Editing a minibinder against a bacterial haloalkane dehalogenase

Our target is a bacterial haloalkane dehalogenase, represented by this sequence: MTQPGDAQVHYRTIDIDGVSVFYREAGPKNAPTLLLLHGFPSSSRMFNPLFQRLANRYHLIAPDYPGFGNSAAPPPTQFDYTFDHLAQVVDAFTVKLGLSHYVMFMQTMAARSASGWRLRTRSVSMR

We start from this minibinder: MTFEEMLDRLERDGEVTPYPQPPGKPQAVVRLDADGHPLLGVRTPDGEFKLQAVVVFKPAEADPRRVLRDLVDVEYERLLAQ

The two are predicted to dock like this:
Amino acid sequence: MTQPGDAQVHYRTIDIDGVSVFYREAGPKNAPTLLLLHGFPSSSRMFNPLFQRLANRYHLIAPDYPGFGNSAAPPPTQFDYTFDHLAQVVDAFTVKLGLSHYVMFMQTMAARSASGWRLRTRSVSMR
Amino acid sequence: MTFEEMLDRLERDGEVTPYPQPPGKPQAVVRLDADGHPLLGVRTPDGEFKLQAVVVFKPAEADPRRVLRDLVDVEYERLLAQ
């Protein structure tokens, strides 16, 4: 039986290098952490089914990238909207939240072509 | 198929179809990229692989197999309902 507090989704913000980043958070803080990274042009709202199904078992965190959803959208003259920079924002986000052990679940806008996909974050062996 | 069988095939073959669909329907395909990251995708009837999600495990995850099971179940429930 799921406890009510474990299923409740919290809406939070945190400043990352001067950019206000909105994120959804749910689940027990001491459970394994899943970092849910939305595809474009969507937002963390796309993960509502994962929150509904998995918040009783996992600590779920789903930020909105800068320029999307409820996060700040600085002008392109002040913010470099590249995949590499957005990955750096996510990395800084994980550091500021104190996340050192987590699973990234990344939706991609380039899902139609696997050969065009690049990941510049830390990797984990599946052996 | 069972979850453990899915993982064994994925690790052995680099690819698995965890939820076989009738011919002519999109197929759920999980494969490993060159760095060992699970790629969750759909193969269309014309044979194109369309990537939907990537899973990256941070080191020291106690049970990466269970996490992958849960993510695959939820993601393909969504993707195959379309």

Every structure and every effect on binding here comes from a computer prediction, and none has been measured.

Consider L68T. Relative to the parent sequence, the best design so far, predicted affinity is neither raised nor lowered. The leucine, in the binder's second helix, only grazes target M126, and threonine makes no lasting contact. Binder L40 now rests against target F105, but with no net benefit, so the parent stays.

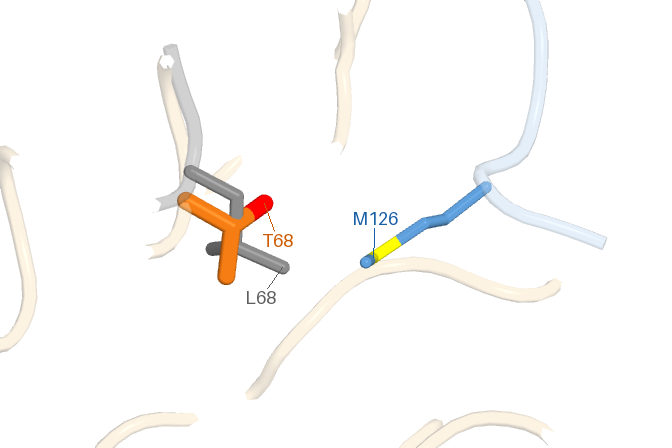
L68T near target M126, with the old side chain in gray, the new one in orange and target residues in blue. Here and below, any dashes link polar atoms that lie close in one sampled model; the text counts only contacts that most of the models share.

In the next step, the binder carrying K50R shows no change in predicted affinity. This position in the third strand has no persistent contact with the target as either lysine or arginine. One positive side chain replaces another, and we keep the lysine.

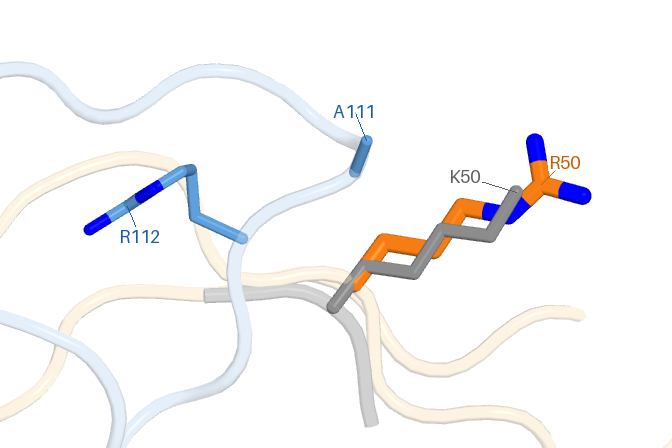
K50R with target A111 and R112.

After L71Y, predicted binding is far worse than that of the parent sequence. L71, in the second helix, lies against target F105, and with tyrosine there is no longer a reliable model of the complex. The likely reading is that a snug, nonpolar site cannot take a larger ring tipped with a hydroxyl. We drop the edit.

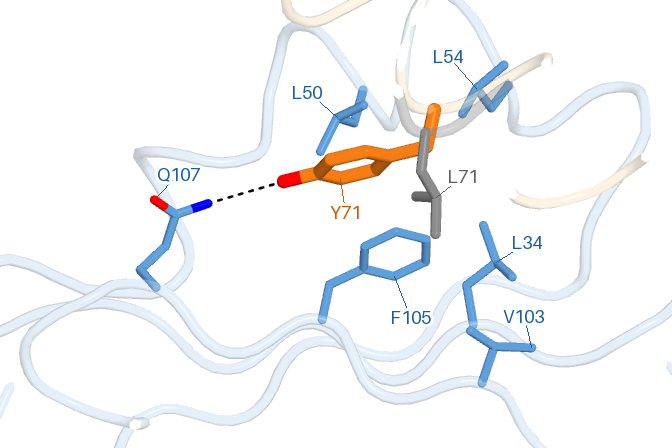
L71Y among target L34, L50, L54, V103, F105 and Q107.

Now take V54T, which leaves predicted affinity about where it was. This third-strand residue pairs its backbone with target M106 and also packs against it. Threonine, branched like valine, preserves both interactions, which probably explains the tolerance. The parent stays.

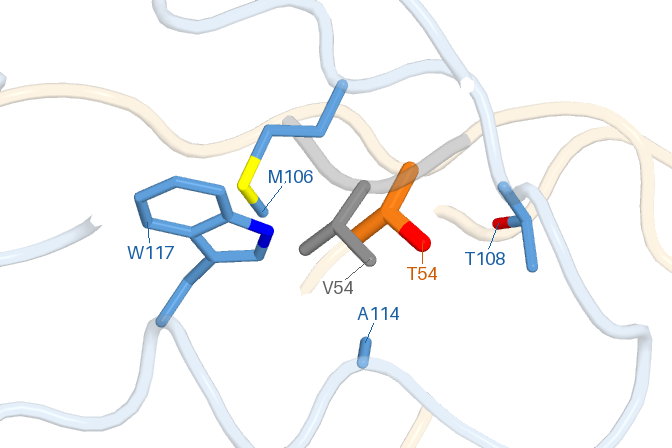
V54T with target M106, T108, A114 and W117.

With D70S, the binder again shows no real change in predicted affinity. From the second helix, the aspartate forms a salt bridge with target R57, hydrogen-bonds to Y58 and leans on L54 and Y58. Serine keeps only the interactions with Y58. Meanwhile the binder shifts, and its R66 escapes the like charge of target R57 and gains a backbone hydrogen bond to Y58. These losses and gains may cancel, and we keep D70.

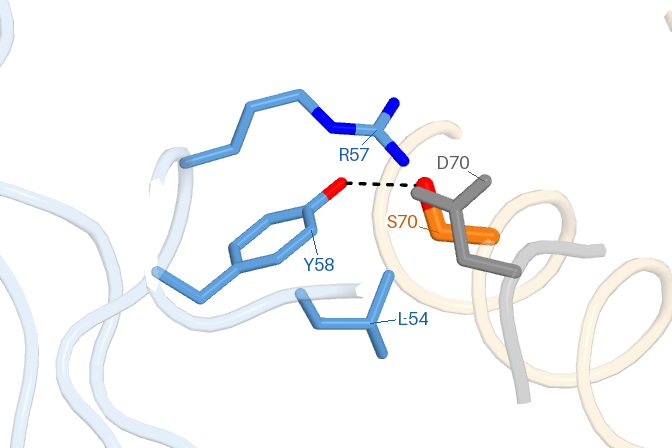
D70S with target L54, R57 and Y58.

Binding after L40E is predicted to be much worse than the parent's. The leucine, in the second strand, only brushes target F105, yet with glutamate the binder finds no convincing placement. So light a contact hardly explains so large a loss. Perhaps a charge is costly beside that aromatic ring, or perhaps leucine supports the binder's own fold. L40 stays.

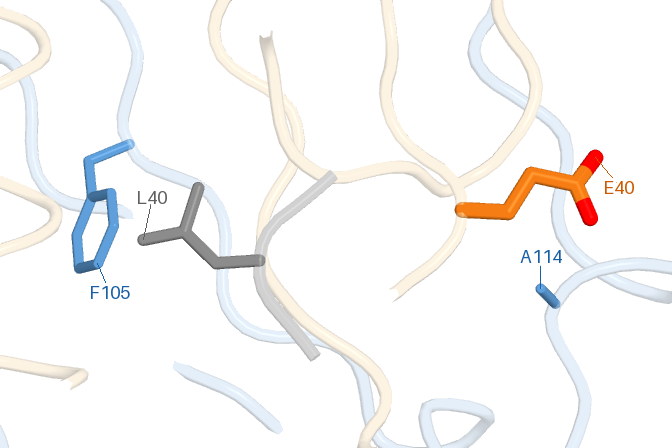
L40E near target F105 and A114, with the variant laid onto the parent's pose.

Consider D35S. Predicted affinity is essentially unmoved. The aspartate sits in a binder loop, in faint contact with target V124, and serine gives up even that. There seems to be little at stake here, and the parent stands.

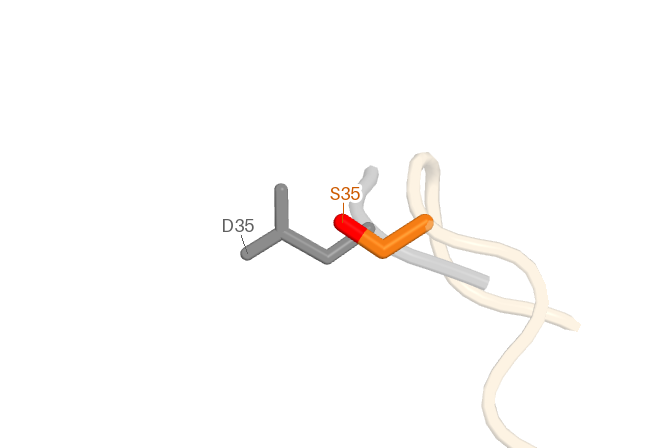
D35S, with no target residue close enough to be drawn.

The binder carrying H37L shows neither gain nor loss in predicted affinity. In the second strand, histidine sits against target L119, whereas leucine sits against R118. Elsewhere, binder D33 gains a salt bridge to target R118, binder P59 a backbone hydrogen bond to target H101, and binder D70 some packing on target R57, while binder E75 loses touch with target F105. New contacts need not add up to an advantage, and we leave this edit behind.

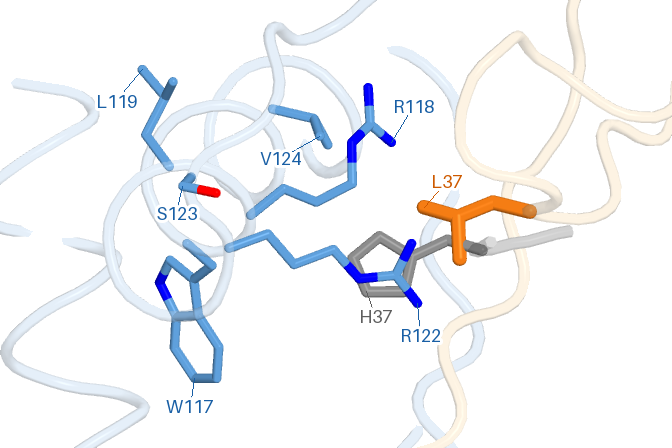
H37L with target W117, R118, L119 and their neighbors.

After L71D, predicted binding falls far below the parent's. Where leucine met target F105, we now have a short, charged side chain, and no trustworthy complex emerges. Burying a carboxylate means stripping away its water, which is expensive. Taken with tyrosine, this suggests that the site needs both the size and the nonpolar character of leucine, which we keep.

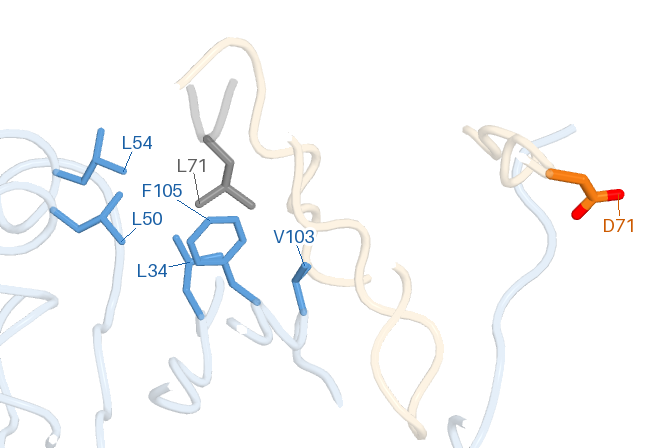
L71D among target L34, L50, L54, V103 and F105, with the variant laid onto the parent's pose.

Next comes H37S, and predicted affinity is neither up nor down. The small serine loses histidine's contact with target L119 and finds no stable replacement. Since leucine is tolerated too, this position apparently contributes little. The parent is unchanged.

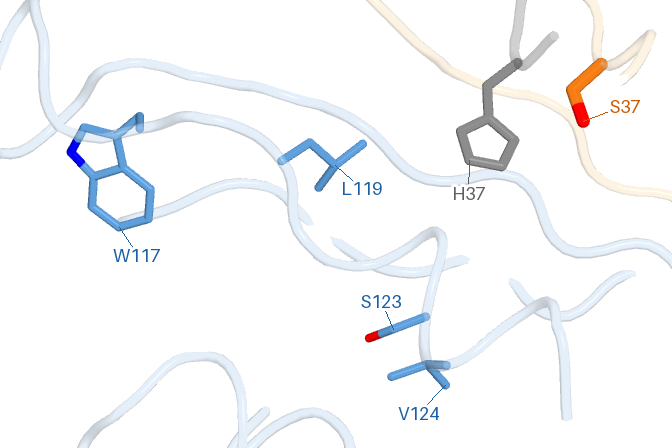
H37S with target W117, L119, S123 and V124.

With E75F, the binder shows about the same predicted affinity as its parent. The glutamate, in the second helix, lies against target F105 and hydrogen-bonds to Q107. Phenylalanine keeps the packing but cannot make that bond, and binder R78 settles against target P49. It looks like an even trade, so E75 remains.

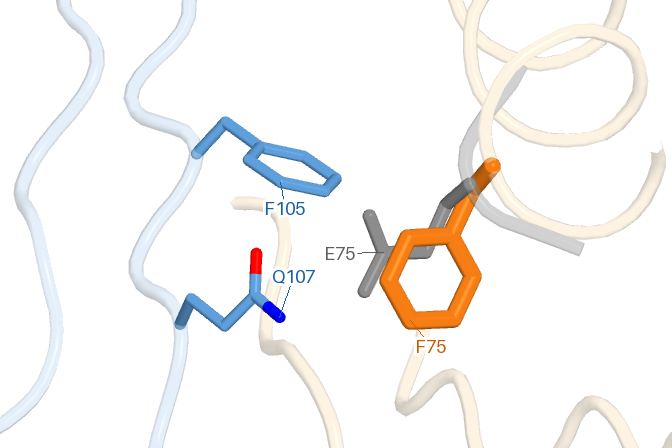
E75F with target F105 and Q107.

Binding after A60V is predicted to be on par with the parent's. In the loop following the third strand, alanine has no regular partner, while the bulkier valine reaches target H101, Y102 and V103. The binder shifts, and its D70 packs against target R57. The extra contact brings no clear reward, so we keep alanine.

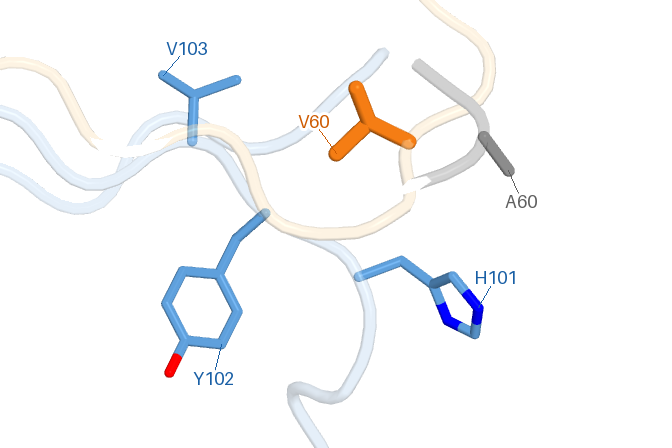
A60V with target H101, Y102 and V103, the old binder laid onto the new pose.

Consider K58P, in the same loop. Predicted affinity rises sharply. Lysine pairs its backbone with target Y102 and packs against it. Proline gives up that hydrogen bonding but nestles against H101, Y102 and V103, and as the binder shifts, its E61 gains a hydrogen bond to target H101. Valine at position 60 reached the same residues without benefit, so touching them is probably not the whole story. Proline's ring restricts the backbone and may hold the loop in a shape that suits the target. This variant becomes the parent sequence.

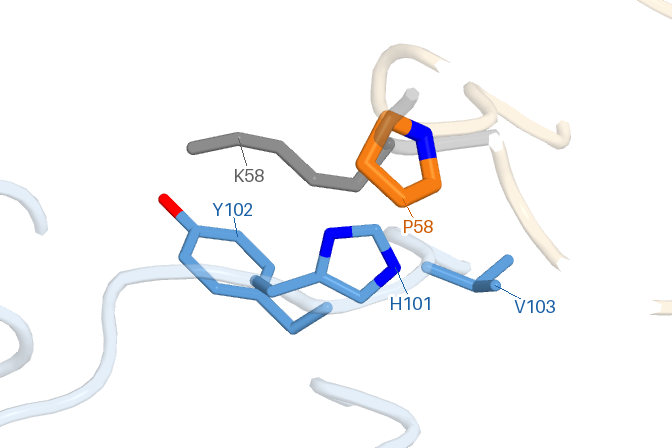
K58P with target H101, Y102 and V103, the old binder laid onto the new pose.

Against this new parent, the binder carrying D73E shows a gain in predicted affinity. The aspartate, in the second helix, has no dependable contact, while glutamate, one carbon longer, just reaches target R53. That contact is too faint to explain much, though a negative charge nearer the arginine may help, as may glutamate's greater preference for helices. We carry D73E forward with K58P.

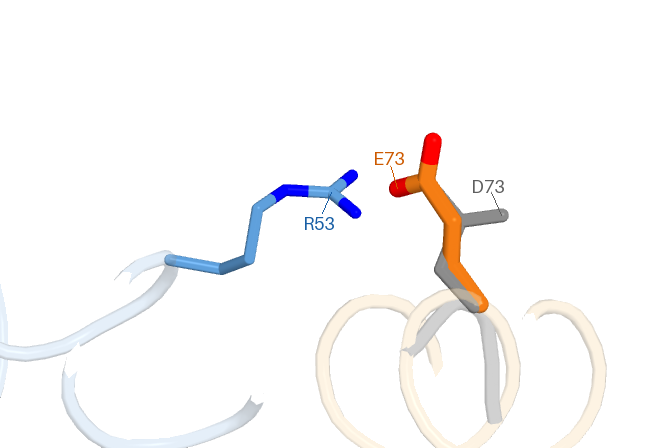
D73E with target R53, the old binder laid onto the new pose.

After V74L, predicted binding matches that of the parent sequence. From the second helix, valine fits against target P49, L50, R53 and L54, and leucine retains all but P49. Either aliphatic side chain seems to suit this largely nonpolar patch, and valine stays.

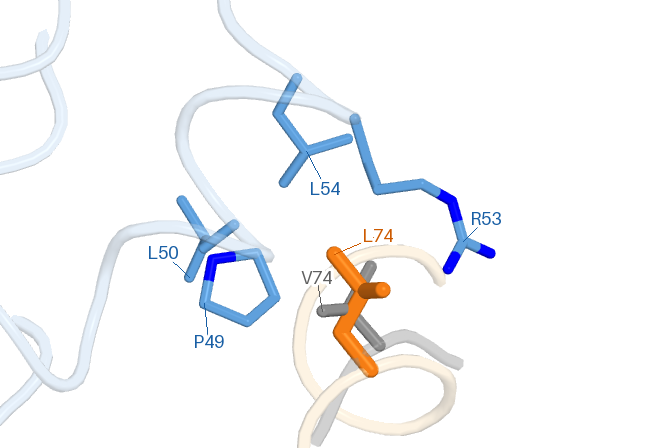
V74L with target P49, L50, R53 and L54.

Now take R78E. Relative to the parent sequence, predicted affinity is raised. The arginine, late in the second helix, only skims target P49 and Q107, and glutamate has no lasting contact at all. Elsewhere, binder Q52 gains a backbone hydrogen bond to target T108, while binder E75 loses its packing on target F105. The benefit may be indirect, through better seating of the third strand or a charge better suited to the arginine-bearing target helix. We keep the edit.

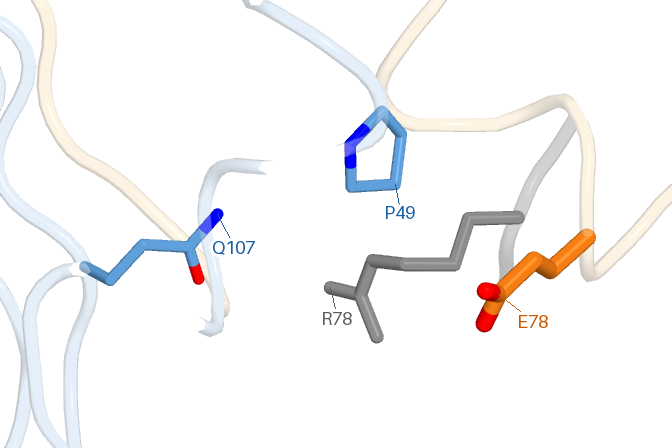
R78E with target P49 and Q107.

The best design overall is therefore K58P/D73E/R78E, with a confidently modelled interface and far better predicted binding than the start. Here is its sequence: MTFEEMLDRLERDGEVTPYPQPPGKPQAVVRLDADGHPLLGVRTPDGEFKLQAVVVFPPAEADPRRVLRDLVEVEYEELLAQ

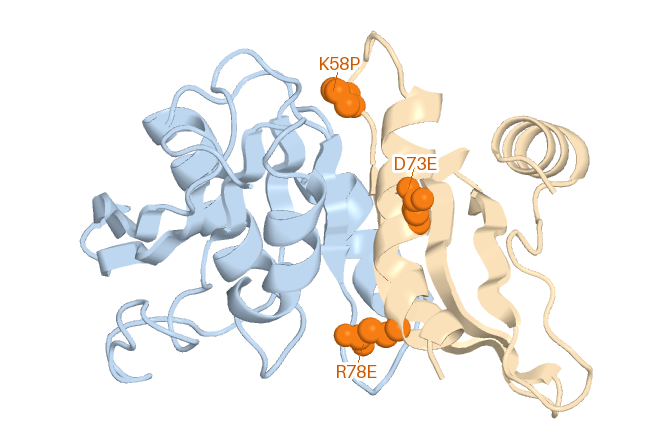
The final complex, with the target in pale blue, the binder in pale orange and the side chains that differ from the start as orange spheres.

So what does this target want? The predictions favor a binder strand that pairs backbone to backbone with it, here Q52, V54 and V56 against target T108, M106 and M104. Position 54 accepts valine or threonine. Around target F105 they favor nonpolar side chains, supplied by binder A53, V55 and especially L71, with leucine retained at 40. Where the strand ends, they favor proline at 58 against target H101, Y102 and V103, with binder E61 bonding to that histidine.

Along the binder's second helix, the predictions favor valine or leucine at 74, against target L50 and L54, and acidic residues around it. Binder D70 and E77 form salt bridges with target R57 and R53, although serine can stand in at 70, and glutamate is preferred to the original residues at 73 and 78. The edits tried at 35, 37, 50, 60, 68 and 75 make little predicted difference. What the predictions warn against is charge or polar bulk beside target F105: glutamate at binder position 40, and aspartate or tyrosine at 71.